# Tuning a minibinder against a DUF1540 domain

An aspartate sits on a loop of the target, a DUF1540 domain-containing protein from Eubacteriales, in a site made of loops and rich in acidic side chains. Facing it is a helical minibinder of 91 residues. Every verdict on binding here comes from evaluating computed structures, and nothing is measured.

Target: MTSLQCDVKNCANFRDGCCCRPSIQVEGCTARGCDQTYCSSFQEKDGAFSNSCSCSVPNTALEIRCTAGNCVHQKNNACTASMISVCGSTACRKDETECASFSLN

Starting binder: SLLEENQKEFVIKIMNSEHFKMNVEEIFEEKRRNGLSEEEVREKLIDAFRVLLRKRMHVFFKKYNMESLSSEEKQELVSMQMEIFKELFLN

Predicted structure:
């Protein structure tokens, strides 16, 4: 379980700096920097089907699955960091997000 | 203005990034192989930059203490930086 800070306001799963999902997937199997990662669980907000998270506390712990094998925090397709940040406050597509906590091994 | 200079500096940093340079190479390879028009190449370059800009804007907002701006204000800054990119790279 990893604490998540997320600023991706256009994601349907976003609520007050946290994520309504029990788990997310970060992609970046060949990444050598943050800008080559993204949250593949991003779902564009749609006025008809907005998810509503009842989370009132920022930093909800989640399962973080991750393919970024070059990251020091990744082991066995999972994140081992205690806390990560996912960023993309102006994102409209999943590839406009990134894991800002990526650290090249 | 100071803001305009800060935006220009940020745009140039993205233009010089390894990720954007790879995107440019891929687009021109596609042009050679598939015969893309100049307009198609221009559209692909704009899209490639827009994706990276929107992905990296959190760095800009944090650096200049702009994290509290409204969503509308943040989108305006993105639009301004897109125009700077077009002027610097595509002219």
């Amino acid at each position: 379980m990893t604490s998540l800070q997320c600023d991706v306001k256009n994601c349907a799963n976003f609520r007050d700096g946290c994520c309504c999902r029990p788990s997310i997937q970060v992609e970046g199997c060949t990444a050598r920097g943050c800008d080559q990662t993204y949250c593949s669980s991003f779902q564009e907000k749609d006025g008809a089907f907005s998810n509503s998270c009842s989370c009132s506390v920022p930093n909800t712990a989640l399962e973080i699955r991750c393919t970024a094998g070059n990251c020091v925090h990744q082991k066995n397709n999972a994140c081992t960091a205690s806390m990560i940040s996912v960023c993309g406050s102006t994102a409209c597509r999943k590839d406009e997000t990134e894991c800002a906590s990526f650290s090249l091994n | 203005s100071l803001l305009e200079e800060n935006q220009k500096e940020f745009v140039i940093k993205i233009m010089n990034s390894e990720h954007f340079k790879m995107n440019v190479e891929e687009i021109f390879e596609e042009k050679r192989r598939n015969g893309l028009s100049e307009e198609e190449v221009r559209e692909k370059l704009i899209d490639a930059f827009r994706v990276l800009l929107r992905k990296r804007m959190h760095v800009f907002f944090k650096k200049y203490n702009m994290e509290s701006l409204s969503s509308e204000e943040k989108q305006e800054l993105v639009s301004m930086q897109m125009e700077i990119f077009k002027e610097l790279f595509l002219n």

That aspartate is the target's D35, and the site also includes T90, R93, D95, E96 and E98. The binder meets it mainly through helix 3. Each design is built from the best one so far, the parent, and compared with it.

## V51->M and R54->Y

On binder helix 3, V51 rests against the target's D95 and E96, while R54 hydrogen-bonds to T90 and lies along E96. Is the V51->M, R54->Y design worth synthesizing for tighter binding?

No, it is predicted to bind far worse, and the parent stays. No reliable complex emerges. Tyrosine removes a positive charge beside E96 and methionine needs more room than valine, so either could be responsible.

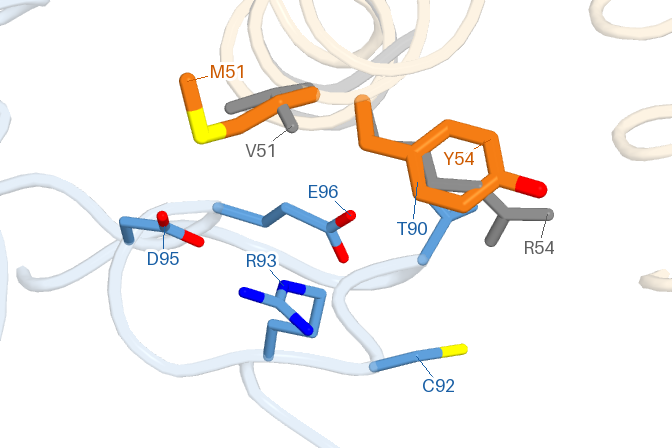
R54->Y and V51->M near target T90, D95 and E96, with old side chains gray, new ones orange and target residues blue. Each close-up shows one of several predicted models, with close polar atoms joined by dashes; some don't hold up in repeat predictions, and the text doesn't count them.

## F61->R

The binder's F61, further along helix 3, leans on target T90. Is F61->R beneficial, detrimental or neutral?

It is strongly detrimental in the prediction, with no trustworthy placement on the target. The ring probably covers the threonine in a way a flexible, charged arginine cannot, even at an acidic site.

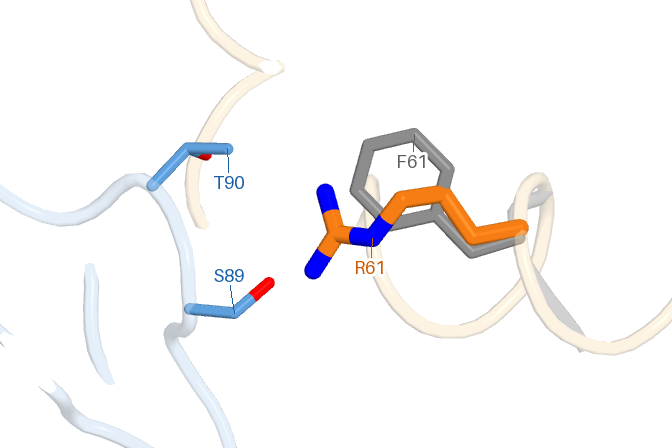
F61->R near target S89 and T90, overlaid on the parent's pose.

## D47->W and H58->L

Binder D47 forms a salt bridge with target R93. H58, on the same helix, sits against C87 and E98 and hydrogen-bonds to E98. Which way do D47->W and H58->L shift affinity?

Downward: predicted affinity drops sharply, and the binder's position becomes uncertain. Tryptophan cannot form the salt bridge and leucine cannot form the hydrogen bond. Either loss may matter.

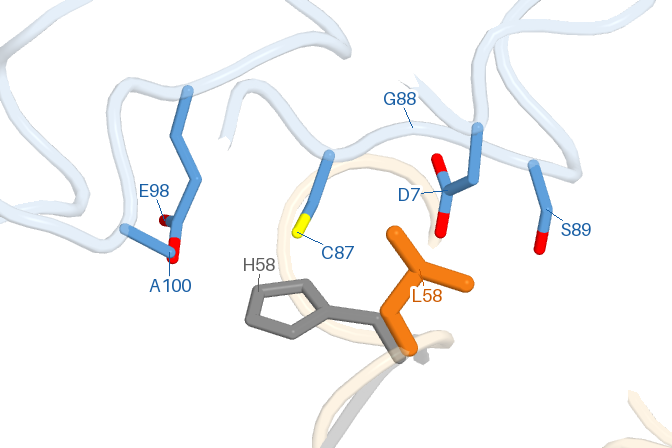
H58->L near target C87, S89 and E98, overlaid on the parent's pose.

## L52->Q and R56->P

In helix 3, L52 only grazes target D35, while R56 lies against D35 and E98 and pairs with the charge of E98. Does binding survive L52->Q and R56->P intact?

No, modelled binding weakens greatly, leaving no dependable arrangement. Proline removes the salt bridge and tends to disrupt helices, which makes it the likelier culprit, though L52->Q is not tested separately.

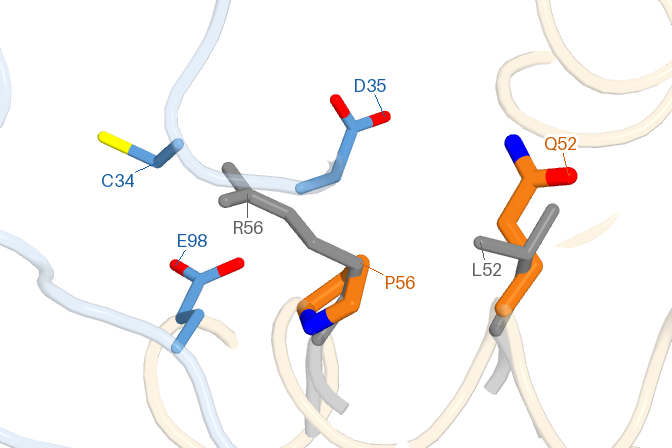
R56->P and L52->Q near target C34, D35 and E98, overlaid on the parent's pose.

## D47->E and K55->L

Binder D47 pairs with target R93. K55, in helix 3, hydrogen-bonds to the backbone of D35, T37, D95 and T97 and also touches E96 and E98. Could D47->E and K55->L give a tighter hold?

No, the expected hold is much looser, and no convincing complex forms. Glutamate keeps the charge at 47, whereas leucine loses the amino group that links two stretches of target backbone. That points toward K55->L without proving it.

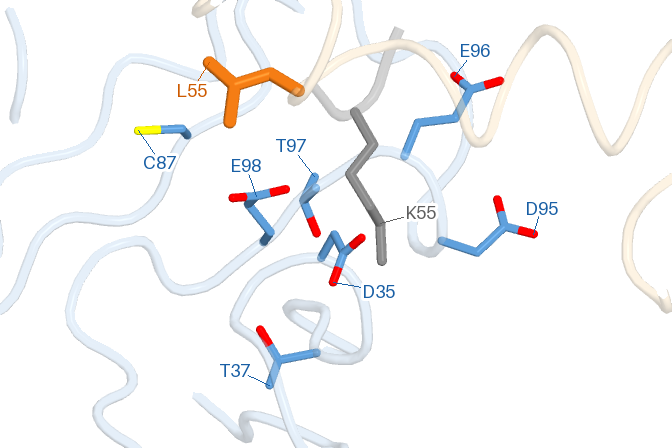
K55->L among target D35, T37, D95, E96, T97 and E98.

## R54->K

The binder's R54 touches target E96 and hydrogen-bonds with T90 through both its backbone and its side chain. In which direction does R54->K push binding?

Steeply downward in the prediction, with no secure docking. Lysine keeps the charge but is shorter and offers fewer hydrogen bonds. That may matter in this parent, although the contacts do not explain so large a drop.

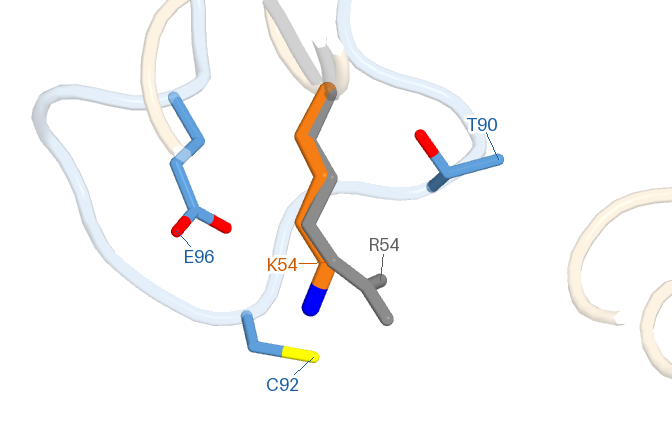
R54->K near target T90, C92 and E96, overlaid on the parent's pose.

## K13->E

K13 lies in binder helix 1 and makes no lasting contact with the target. Is K13->E worth synthesizing for tighter binding?

Yes, probably: predicted binding improves, and this design becomes the parent. E13 makes no lasting contact either, so the interface offers no explanation. The charge reversal might act within the binder's own fold.

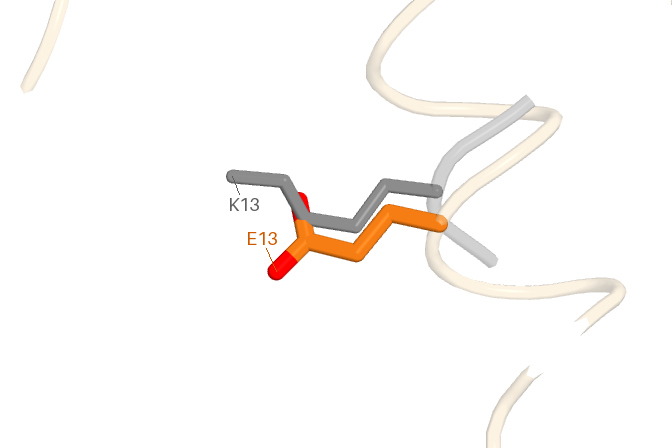
K13->E, with no target residue close enough to be drawn.

## H19->W and K55->T

From binder helix 2, H19 hydrogen-bonds to the backbone of target D35 and rests on D35 and Q36. K55 links the backbone around D35 to that around T97. Are H19->W and K55->T together beneficial, detrimental or neutral?

The computed effect is strongly detrimental, and the binder finds no clear seat. Threonine is probably too short to replace lysine's hydrogen bonds, and tryptophan may crowd the D35 loop.

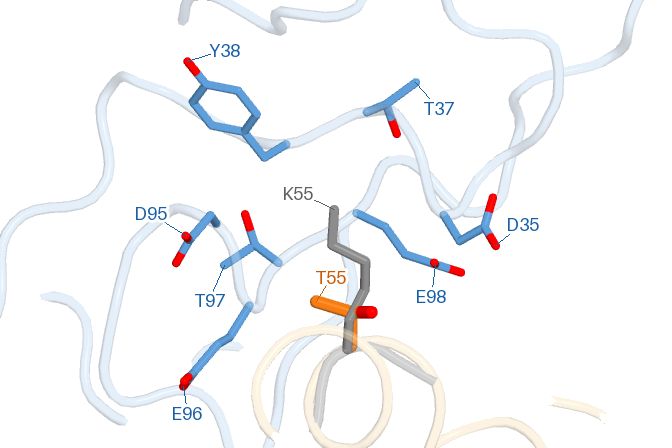
K55->T near target D35, T37, D95 and T97, overlaid on the parent's pose.

## K55->I and V78->F

Binder K55 donates hydrogen bonds to the target's backbone, while V78 in helix 4 touches target T90. Which way do K55->I and V78->F shift affinity?

Downward, by a wide margin in the prediction, with no reliable complex. Isoleucine's side chain cannot donate a hydrogen bond, and phenylalanine may be too bulky beside T90. Their effects cannot be separated.

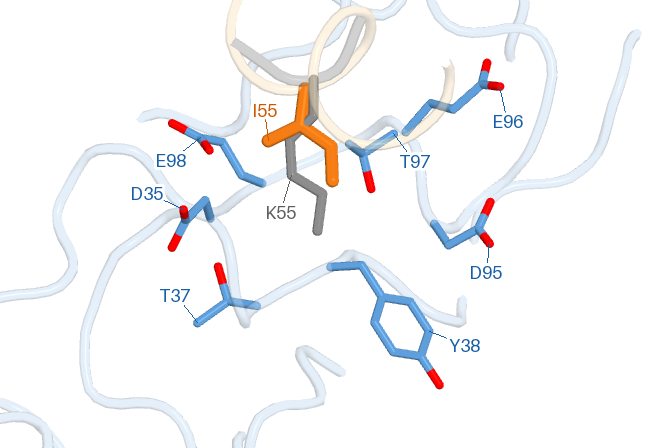
K55->I near target D35, T37, D95 and T97, overlaid on the parent's pose.

## H19->Y and H58->N

Both binder histidines combine close packing with a hydrogen bond, H19 to the backbone of target D35 and H58 to E98. Does binding survive H19->Y and H58->N intact?

No, it is predicted to weaken severely, and the placement is unresolved. Both replacements can hydrogen-bond, but tyrosine is longer than histidine and asparagine smaller, so either may miss its partner.

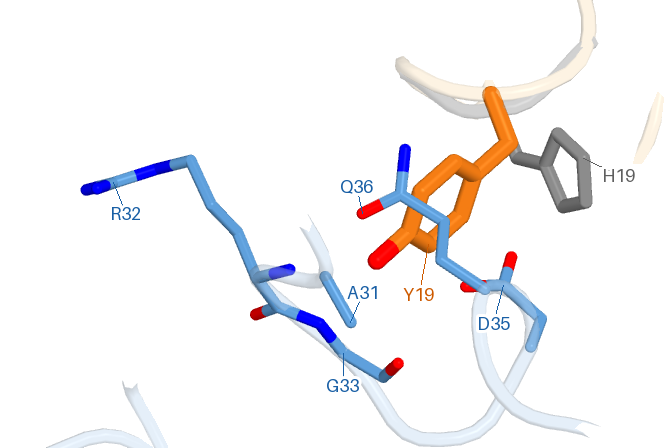
H19->Y near target G33, D35 and Q36, overlaid on the parent's pose.

## K55->T and H58->M

K55 and H58 sit about one turn apart on binder helix 3, and both touch target E98. Could K55->T and H58->M tighten the hold?

No, the modelled hold is far looser, with no credible bound arrangement. Methionine might still cover C87, but it cannot donate a hydrogen bond to E98, and threonine lacks lysine's reach and charge.

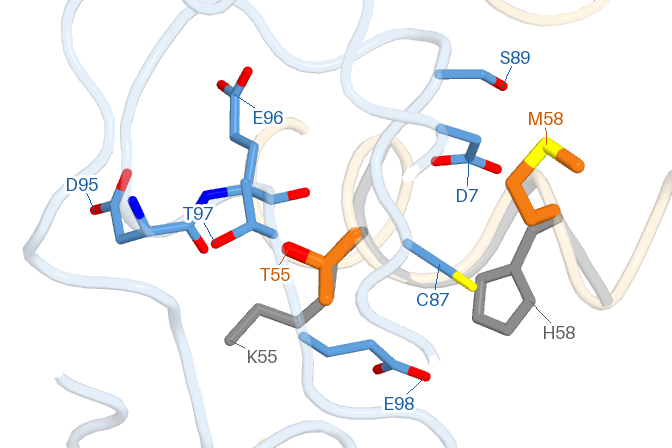
K55->T and H58->M near target C87, D95, T97 and E98, overlaid on the parent's pose.

## R56->Q and F61->Y

Binder R56 makes a salt bridge with target E98 and touches D35, while F61 covers T90. In which direction do R56->Q and F61->Y push binding?

Far downward, according to the prediction, which yields no dependable complex. Glutamine suits a helix but, like proline, gives up the charge facing E98. Tyrosine's added hydroxyl may also fit poorly.

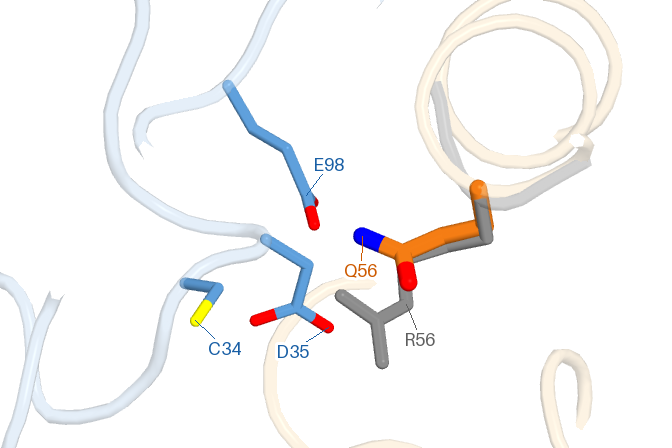
R56->Q near target C34, D35 and E98, overlaid on the parent's pose.

## E4->K and N23->K

Neither E4 in binder helix 1 nor N23 in helix 2 stays in touch with the target. Is the E4->K, N23->K design worth synthesizing for tighter binding?

Yes, it is expected to bind better, and both mutations join K13->E in the parent. Neither lysine makes a lasting contact, but binder Q75 now rests on target T90. Extra positive charge may suit the acidic site, though the earlier gain from K13->E shows that net charge cannot be the whole story.

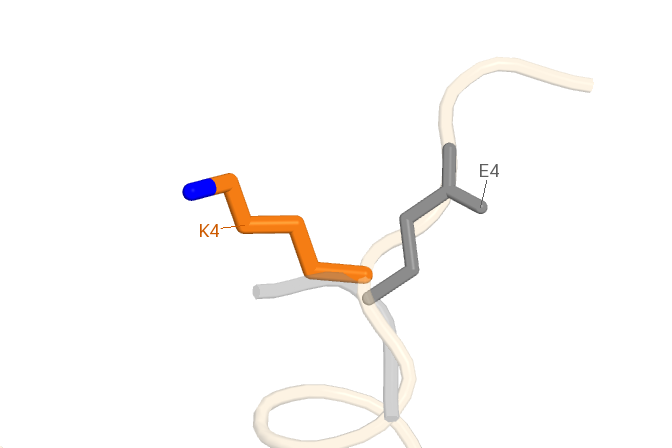
E4->K, with no target residue close enough to be drawn.

## S17->R and Q75->E

S17 sits in a binder loop with no regular target contact. Q75, in helix 4, rests on target T90 and hydrogen-bonds to its backbone. Are S17->R and Q75->E together beneficial, detrimental or neutral?

They are predicted to be beneficial, and both pass into the parent. R17 forms a salt bridge with target D35, while E75 only brushes T90. Binder L52 settles against D35 as R56 leaves it, and R54 trades a salt bridge with E96 for a hydrogen bond to the backbone of T90. The new charge pair at D35 is a plausible cause, but neither mutation is tested alone.

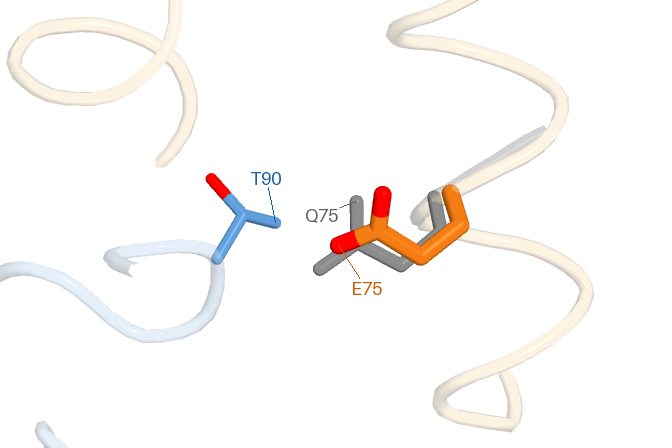
Q75->E beside target T90.

## K55->L and K74->R

In this parent, binder K55 hydrogen-bonds to the backbone of target D35, T37 and T97. K74, in helix 4, lies near the target's similarly charged K9. Which way do K55->L and K74->R shift affinity?

Downward: predicted affinity falls a long way, and no convincing placement remains. Arginine keeps the like charge near K9, while leucine gives up the backbone hydrogen bonds, which seems the greater cost.

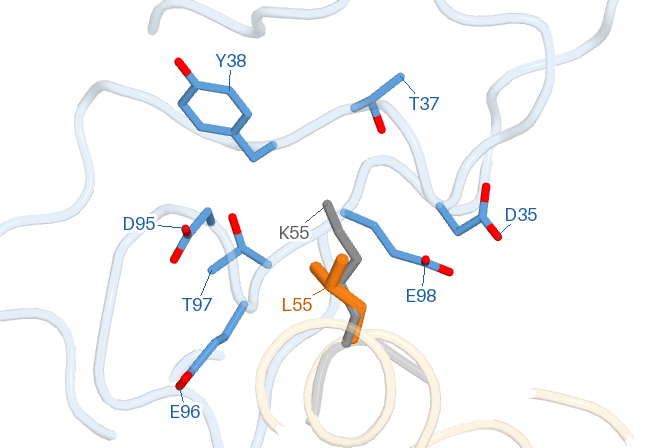
K55->L near target D35, T37, E96 and T97, overlaid on the parent's pose.

## R54->K

In this parent, too, binder R54 hydrogen-bonds with target T90 and lies along E96. Does binding survive R54->K intact?

Yes, predicted binding is about the same, so the parent keeps its arginine. K54 hydrogen-bonds to the backbone of T90, touches T90 and E96, and forms a salt bridge with E96, while binder V78 loses touch with T90. The same mutation fares far worse in the starting binder, so the mutations gathered since then may make the interface more tolerant.

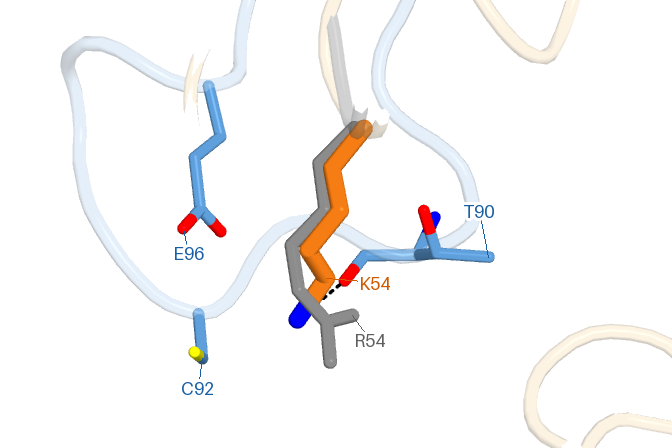
R54->K near target T90, C92 and E96.

## What this target wants

The best design carries E4->K, K13->E, S17->R, N23->K and Q75->E. It is predicted to bind far better than the starting binder, with a confidently modelled interface.

Final binder: SLLKENQKEFVIEIMNREHFKMKVEEIFEEKRRNGLSEEEVREKLIDAFRVLLRKRMHVFFKKYNMESLSSEEKEELVSMQMEIFKELFLN

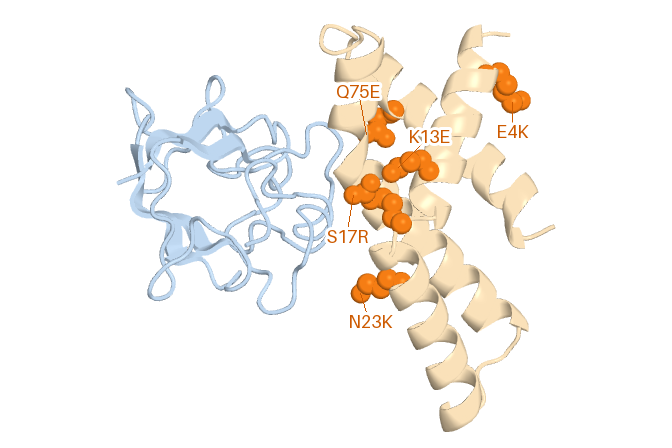
The whole final complex, with the target pale blue, the binder pale orange and side chains that differ from the start as orange spheres.

The predictions favor keeping helix 3 as it is, with positive side chains facing the target's acidic loops. Binder K55 supplies a long hydrogen-bond donor to the backbone of D35, T37 and T97, and R56 pairs with E98. Position 54 suits arginine beside T90 and E96, with lysine tolerated only in the improved parent. Histidines at 19 and 58 fit against D35 and E98, and the acidic D47 meets R93. Nonpolar side chains complete the fit: V51 against D95 and E96, L52 against D35, and F61 and V78 against T90.

The predictions disfavor short or nonpolar replacements for K55, loss of charge at 56, proline in helix 3, replacement of either histidine and arginine at 61. Apart from the last, these warnings come from paired mutations, so individual blame is uncertain. The predicted gains come from outside helix 3, at positions away from the target or at the rim of the interface, where R17 adds a positive partner for D35.